Engineer: The target is a rhodanese domain-containing protein from Oceanidesulfovibrio.

Target sequence: MNEKTQQFVETMKKNAANLQAPDYYGEFGETLDKPSHQPDVERTPPRTLKPLLDDTVVIDVQESGSEKVKGAVSVNPKNYDWLIGQKQENHYVVVDDQPGESRAEVVAQHMISRNFPFVTILEGGISAWKDAGFATEAR

Starting minibinder: NKNEKLKKKQNKRAMEVIEKYAKVMKELIEELKEIPLSDEDLEEILRAFHRNQKEFFRELRKKFPLSPENVDYIYDALKKLRKKLRKVLRSQ

Structure prediction before any mutation:
């Protein structure tokens, strides 16, 4: 890693550790009326997820597939009890086998409604992951 | 009433911190345009953003009882930041 990249990473570390509340009488408030609904959950491409796997909780919502992303946790997409043990600060990627990732969309929207801010959907689902040549394991 | 006013004030302060964070992250992403990046550098930068966001949210939750509005704003801000990051990295 070159020196400039190392400096950038160190700056990132400092910013995360140096969180401070603003010390002023509030002038910033006009943006508080953001809608809670988003039209579509953001997608993560397979090539972006691959280097992040160790730092991402991958949620497999397939109903009947034989393979999942290596290391993924298979869950029942009709039941959200599995969320009880999950930490909201974790990064999540939801993986589907349905056209347009429609089941993953429902699950991800539900997670966001439960105050999980770091939830995306694997673009192209399990098929795109396999097409990119990335590892799978048995479900 | 008093509980409603406190919730509004806490929500507003949390939002201000989130906005400041997003602005700093946007500026940092712009700086990447000036850094020559190998494939290994790109992966380390992606991991650094990932870990930074996790730590930010963890620290934010220690200071504020976050509302759904705060979380929705974080989600939207991150979506915009990821879009910007992708554009910058693609221009490499």
């Amino acid at each position: 890693m070159n020196e400039k990249t190392q400096q950038f990473v160190e700056t990132m570390k400092k910013n995360a550790a140096n969180l401070q509340a603003p010390d002023y009488y509030g002038e910033f408030g006009e943006t508080l009326d953001k809608p809670s609904h988003q039209p579509d959950v953001e997608r993560t491409p397979p090539r972006t997820l691959k280097p992040l796997l160790d730092d991402t909780v991958v949620i497999d919502v397939q109903e009947s597939g034989s393979e999942k992303v290596k290391g993924a946790v298979s869950v029942n997409p009709k039941n959200y009890d599995w969320l009880i043990g999950q930490k909201q600060e974790n990064h999540y990627v939801v993986v589907d086998d349905q056209p347009g990732e429609s089941r993953a969309e429902v699950v991800a929207q539900h997670m966001i409604s439960r105050n999980f801010p770091f939830v995306t959907i694997l673009e192209g689902g399990i098929s795109a992951w396999k097409d990119a040549g990335f590892a799978t394991e048995a479900r | 009433n008093k509980n409603e006013k406190l919730k509004k004030k806490q929500n507003k302060r949390a939002m201000e911190v989130i906005e400041k964070y997003a602005k700093v992250m946007k500026e940092l992403i712009e700086e990447l345009k000036e850094i020559p990046l190998s494939d290994e550098d790109l992966e380390e930068i992606l991991r650094a953003f990932h870990r930074n966001q996790k730590e930010f949210f963890r620290e934010l939750r220690k200071k504020f009882p976050l509302s759904p509005e705060n979380v929705d704003y974080i989600y939207d801000a991150l979506k915009k930041l990821r879009k910007k990051l992708r554009k910058v990295l693609r221009s490499q």

All structures and binding effects discussed here are predicted, not measured.

Mutating the binder's Arg47 to Val and Lys63 to Ala would impair recognition of the target. True?

Analyst: Not true; predicted recognition stays steady. In helix 2, Val47 keeps arginine's contact with target Leu52 but gives up its hydrogen bond to the Pro51 backbone. Lys63 only grazes the target, so alanine has little to lose. Neither mutation is kept.

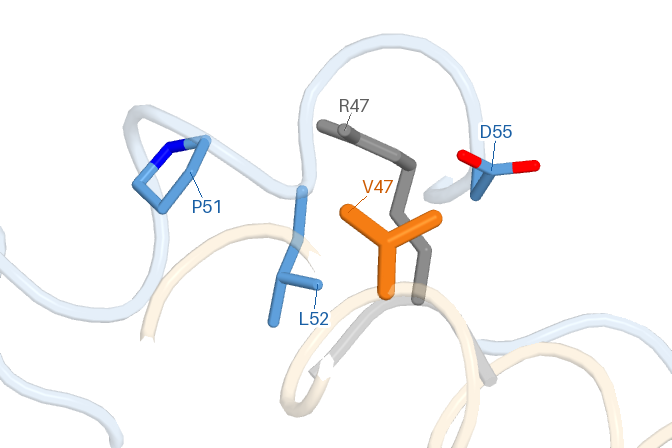
Arg47 to Val, with the old side chain gray, the new one orange and target Pro51, Leu52 and Asp55 blue. The close-ups each come from a single predicted structure, whose polar contacts are dashed; the description keeps to bonds found in a majority of the models.

Engineer: In which direction do Glu16 to Val and His50 to Gln push binding?

Analyst: Nowhere; predicted binding stays put. Position 16, in helix 1, touches target Pro22 either way. In helix 2, Gln50 does much of histidine's job, lying against target Leu52 and His91 and hydrogen bonding to Thr56. The starting design stays.

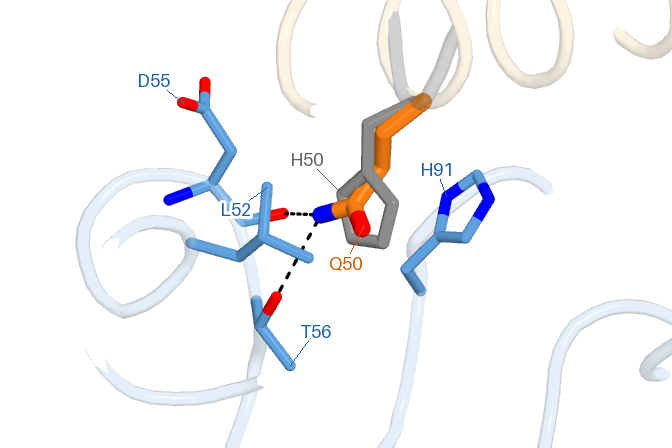
His50 to Gln beside target Leu52, Asp55, Thr56 and His91.

Engineer: Is binding impaired by Glu16 to Leu and Val71 to Ile?

Analyst: Not at all; it's predicted to be enhanced. Leu16 still meets target Pro22, and Ile71, in helix 3, still meets target Asn115 and Pro117. More hydrocarbon against these proline rings may help, though neither mutation can be credited alone. This candidate becomes the best design so far.

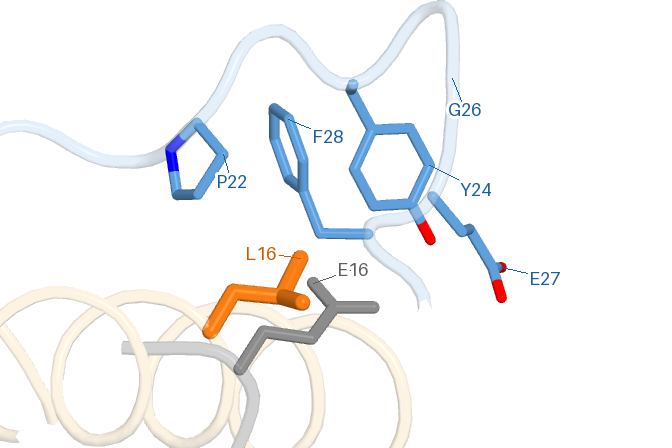
Glu16 to Leu near target Pro22, Tyr24 and Phe28.

Engineer: What happens to binding when the binder carries Ile35 to Phe and Arg82 to Phe?

Analyst: It's expected to deteriorate sharply, and both are dropped. Beforehand, the binder's loop residue Ile35 rests on target Lys4, and Arg82 in helix 3 forms a salt bridge with target Glu42. Phenylalanine cannot pair with that charge, and either ring might crowd its surroundings. This candidate has no reliable modelled pose, so the cause is uncertain.

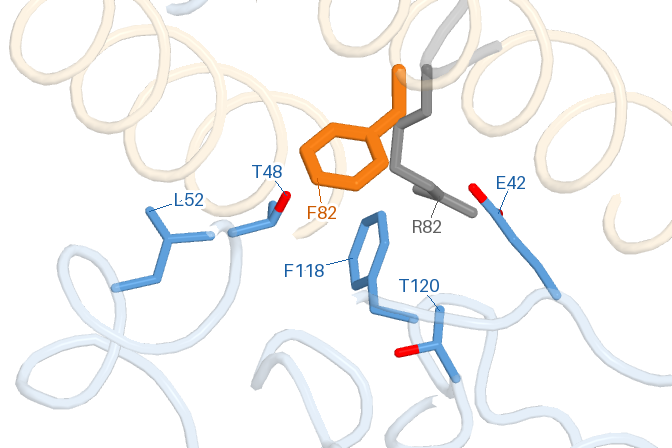
Arg82 to Phe, overlaid on the earlier design's pose, near target Glu42, Thr48 and Phe118.

Engineer: With Asn52 to Ser and Asp72 to Tyr, would you call the binder stronger or weaker?

Analyst: Stronger, by prediction, and both carry forward. Ser52 in helix 2 preserves the hydrogen bond to the target's Met12 backbone. In helix 3, Tyr72 loses aspartate's hydrogen bond to target His37 but extends beyond Pro35 and His37 to Gln38, Pro39 and Ile112. Binder Tyr75 gains contacts too. The ring's broad coverage of this loop plausibly helps, although the mutations come together.

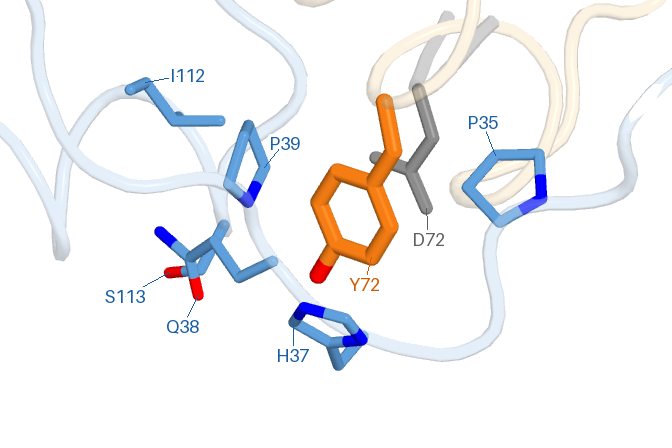
Asp72 to Tyr among target Pro35, His37, Gln38, Pro39 and Ile112.

Engineer: Arg51 to Ser, Ile71 to Leu and Tyr72 to Val would impair recognition. True?

Analyst: True, predicted recognition is impaired, so none is kept. Ser51 in helix 2 loses the salt bridge to target Asp55, Leu71 loses target Pro117, and Val72 reaches only Pro35 of the target patch that tyrosine covers. Lost charge, altered branching and a smaller surface could each contribute.

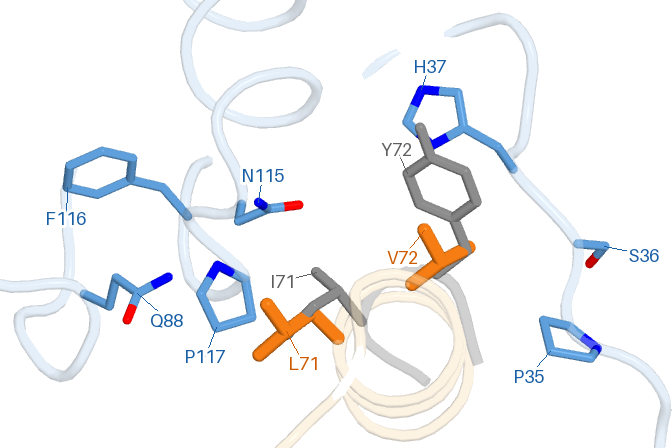
Tyr72 to Val and Ile71 to Leu near target Pro35, His37, Asn115 and Pro117.

Engineer: Which way do Asp41 to Glu and Ile45 to Val push binding?

Analyst: Neither way, in the prediction. Early in helix 2, Asp41 hydrogen bonds to target Asn2, and Ile45 touches target Thr5 and Phe8. Neither replacement holds a lasting contact, which suggests these interactions contribute little. The best design so far is unchanged.

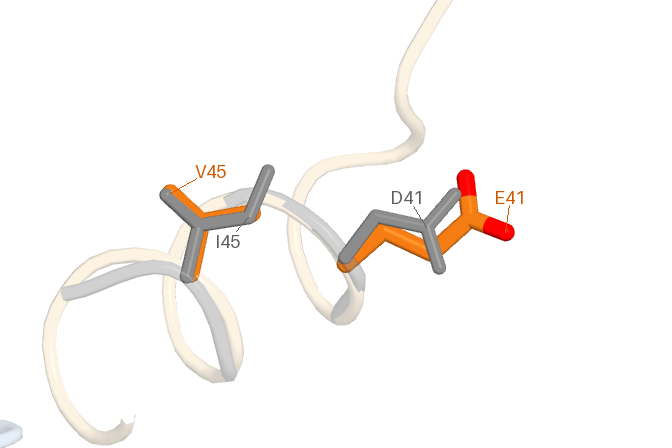
Asp41 to Glu and Ile45 to Val, with the old binder overlaid on the new pose and no target residue close enough to draw.

Engineer: Do Pro68 to Gln and Glu69 to Asp impair binding?

Analyst: No, computed binding improves, and both are adopted. Near the start of helix 3, Pro68 only brushes target Asn115, whereas Gln68 hydrogen bonds to it and to the Ser113 backbone. Position 69 stays at the fringe. A polar side chain may suit this edge, or removing proline may change how the helix sits.

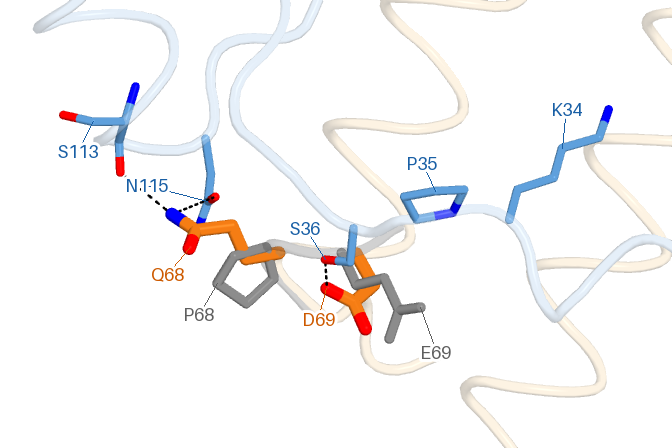
Pro68 to Gln and Glu69 to Asp near target Ser36, Ser113 and Asn115.

Engineer: What happens with Lys63 to Ser and Gln68 to Thr?

Analyst: Binding is expected to stay level. Ser63 lets go of target Leu19. Thr68 keeps the hydrogen bond to target Asn115 but loses the one to Ser113, which therefore looks dispensable. Lys63 and Gln68 remain.

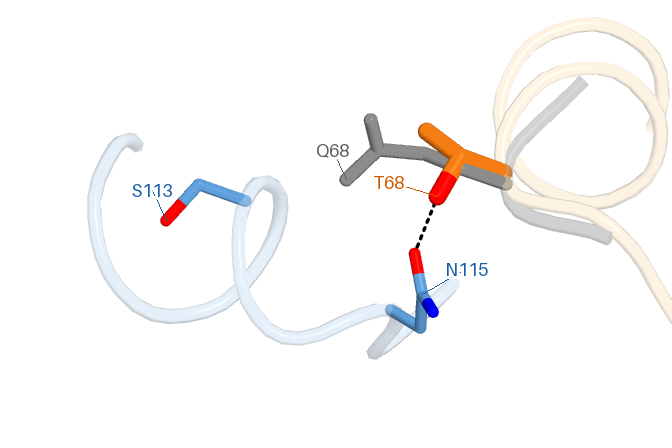
Gln68 to Thr beside target Ser113 and Asn115.

Engineer: Would Ile35 to Leu and Phe57 to Ile make a stronger or weaker binder?

Analyst: Weaker, as modelled, and both are discarded. Leu35 still touches target Lys4. In helix 2, Ile57 retains target Glu89, Pro117 and Phe118 but no longer reaches Gln88. A flat ring probably fills this site better than a branched chain, though an effect from position 35 cannot be excluded.

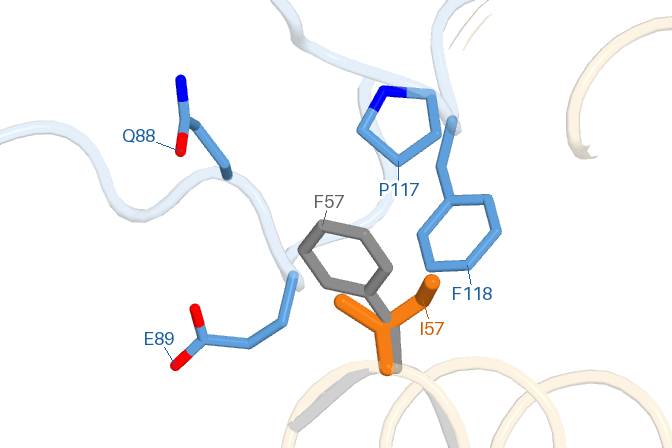
Phe57 to Ile beside target Gln88, Glu89, Pro117 and Phe118.

Engineer: Arg51 to His and Phe56 to Tyr would impair recognition. True?

Analyst: Not true; modelled recognition holds steady. His51 swaps the salt bridge with target Asp55 for a hydrogen bond, while binder Lys54 picks up a bridge to Asp55, perhaps compensating. Tyr56, also in helix 2, covers target Ala16 and Leu19 as phenylalanine does. Neither is retained.

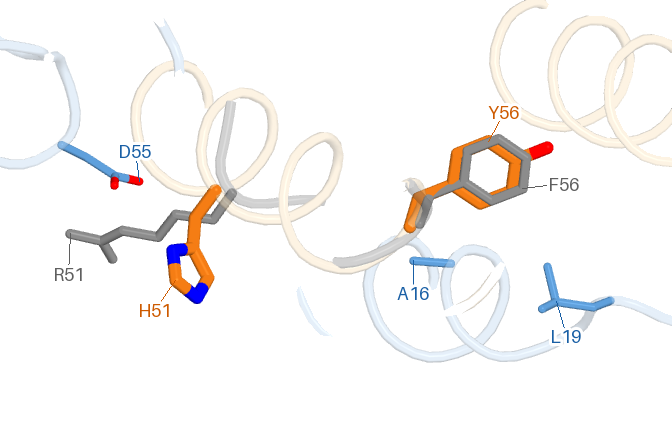
Arg51 to His and Phe56 to Tyr with target Ala16, Leu19 and Asp55.

Engineer: In which direction do Leu16 to Val and Glu19 to Phe move binding?

Analyst: It's predicted to stay put. Val16 keeps target Tyr25 and Phe28 and gains Pro22, but loses Leu32, which binder Phe19 now reaches from the next turn of helix 1. Hydrophobic contact seems mostly redistributed, and the candidate is set aside.

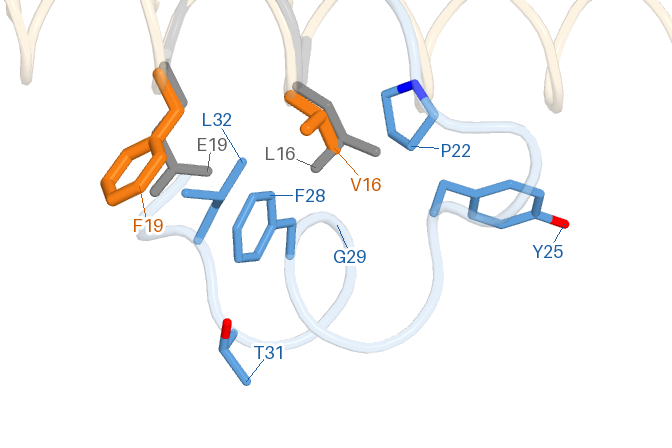
Leu16 to Val and Glu19 to Phe near target Pro22, Tyr25, Phe28 and Leu32.

Engineer: Is binding impaired by Tyr21 to Gln, Glu44 to Asp and Lys79 to Arg?

Analyst: No, it's predicted to be preserved. Position 21 in helix 1 skims the target either way, and Asp44 in helix 2 still touches target Met1. In helix 3, Arg79 repeats lysine's hydrogen bond to the target's Asp40 backbone and its contact with Glu42. Conserved charges and contacts likely explain the tie, and none carries forward.

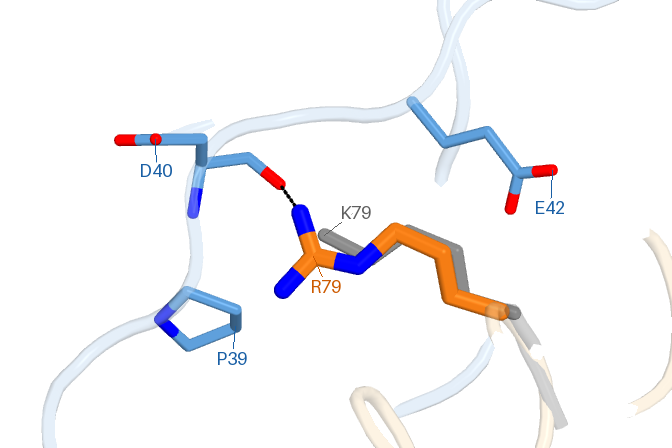
Lys79 to Arg beside target Pro39, Asp40 and Glu42.

Engineer: What happens when the binder carries Val17 to Ser and Lys20 to Ala?

Analyst: Binding probably stays level, going by the prediction. Helix 1 loses valine's contact with target Leu19 and Ala21, and lysine's hydrogen bond to the Gln20 backbone. Binder Ser17 bonds to that backbone instead, possibly offsetting the losses. Val17 and Lys20 stay.

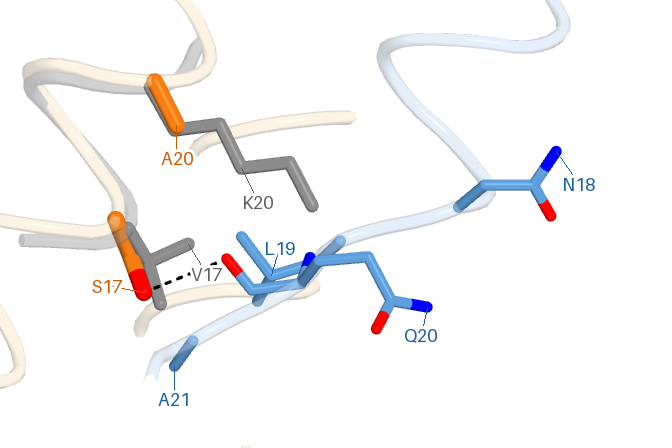
Val17 to Ser and Lys20 to Ala near target Leu19, Gln20 and Ala21.

Engineer: With Met25 to Ala, Leu28 to Ala and Ile45 to Ala, is the binder stronger or weaker?

Analyst: Stronger, as computed, making this the best design so far. In helix 1, Ala25 still touches target Met12. Ala28 and Ala45 keep target Phe8 while losing Thr11 and Thr5, respectively. Binder Lys20, Tyr21 and Ile29 gain contacts with target Pro22, Asn15 and Phe8, in that order. Smaller side chains may let the target's first helix settle better against binder helices 1 and 2, but no single mutation is isolated.

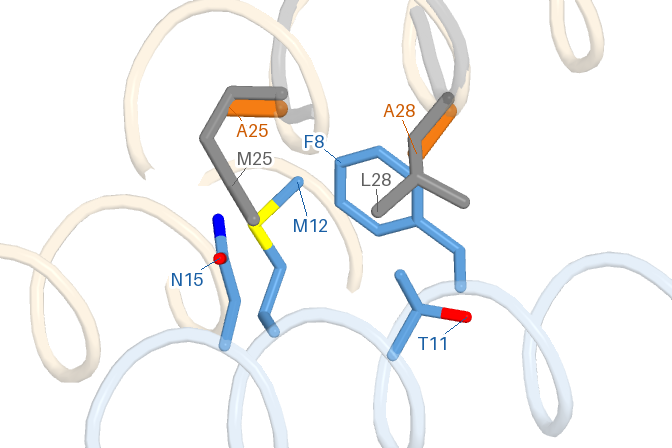
Met25 to Ala and Leu28 to Ala beside target Phe8, Thr11, Met12 and Asn15.

Engineer: Val17 to Ile and Arg86 to Val would impair recognition. True?

Analyst: Not true; recognition is expected to hold. Ile17 meets target Leu19 and Ala21 just as valine does. Late in helix 3, Val86 gives up the salt bridge to target Glu42 and the contact with Pro45, and hardly reaches Thr48. That arginine appears replaceable, but neither mutation is adopted.

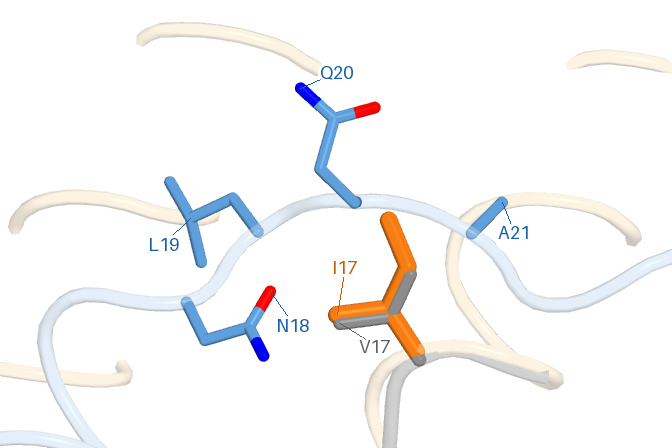
Val17 to Ile near target Asn18, Leu19, Gln20 and Ala21.

Engineer: Which way do His50 to Gln and Phe57 to Tyr push binding?

Analyst: Nowhere; predicted binding is comparable, and neither is kept. Gln50 again reproduces much of histidine's role. Tyr57 preserves the ring's contacts and adds a hydrogen bond to target Gln88. Meanwhile, binder Gln68 loses its bonds to target Ser113 and Asn115, so these changes either cancel or matter little.

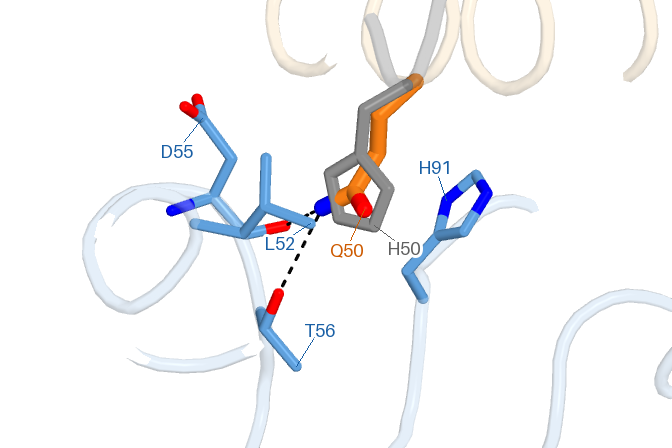
His50 to Gln among target Leu52, Asp55, Thr56 and His91.

Engineer: Which design is best overall?

Analyst: The one combining Glu16 to Leu, Met25 to Ala, Leu28 to Ala, Ile45 to Ala, Asn52 to Ser, Pro68 to Gln, Glu69 to Asp, Val71 to Ile and Asp72 to Tyr. It's predicted to bind far better than the start, with a confidently modelled interface.

Final sequence: NKNEKLKKKQNKRAMLVIEKYAKVAKEAIEELKEIPLSDEDLEEALRAFHRSQKEFFRELRKKFPLSQDNIYYIYDALKKLRKKLRKVLRSQ

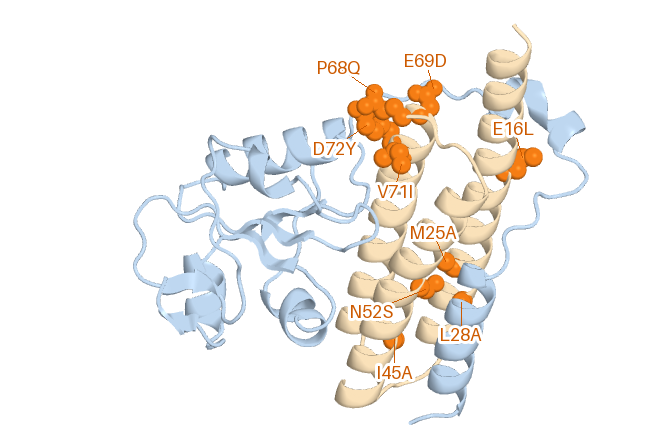
The final complex, with the target pale blue, the binder pale orange and side chains that differ from the start as orange spheres.

Engineer: What does this target want from a binder?

Analyst: The predictions favor small side chains at binder positions 25, 28 and 45, taken together, around target Phe8 and Met12. They also favor leucine at 16, by target Pro22, paired with isoleucine at 71, by target Pro117.

Aromatic rings appear to suit binder position 57, against target Pro117 and Phe118, and position 72, along the target loop from His37 to Pro39, where the unvaried binder Tyr75 also sits. Hydrogen-bonding side chains fit elsewhere on the binder: histidine or glutamine at 50, serine at 52, and glutamine or threonine at 68. Positive residues at 79 and 82 complement target Asp40 and Glu42.

The predictions argue against combinations that replace the rings at 57 or 72 with smaller branched side chains, and most strongly against phenylalanine at both 35 and 82. Since every candidate changes several residues, each single-position preference remains an inference.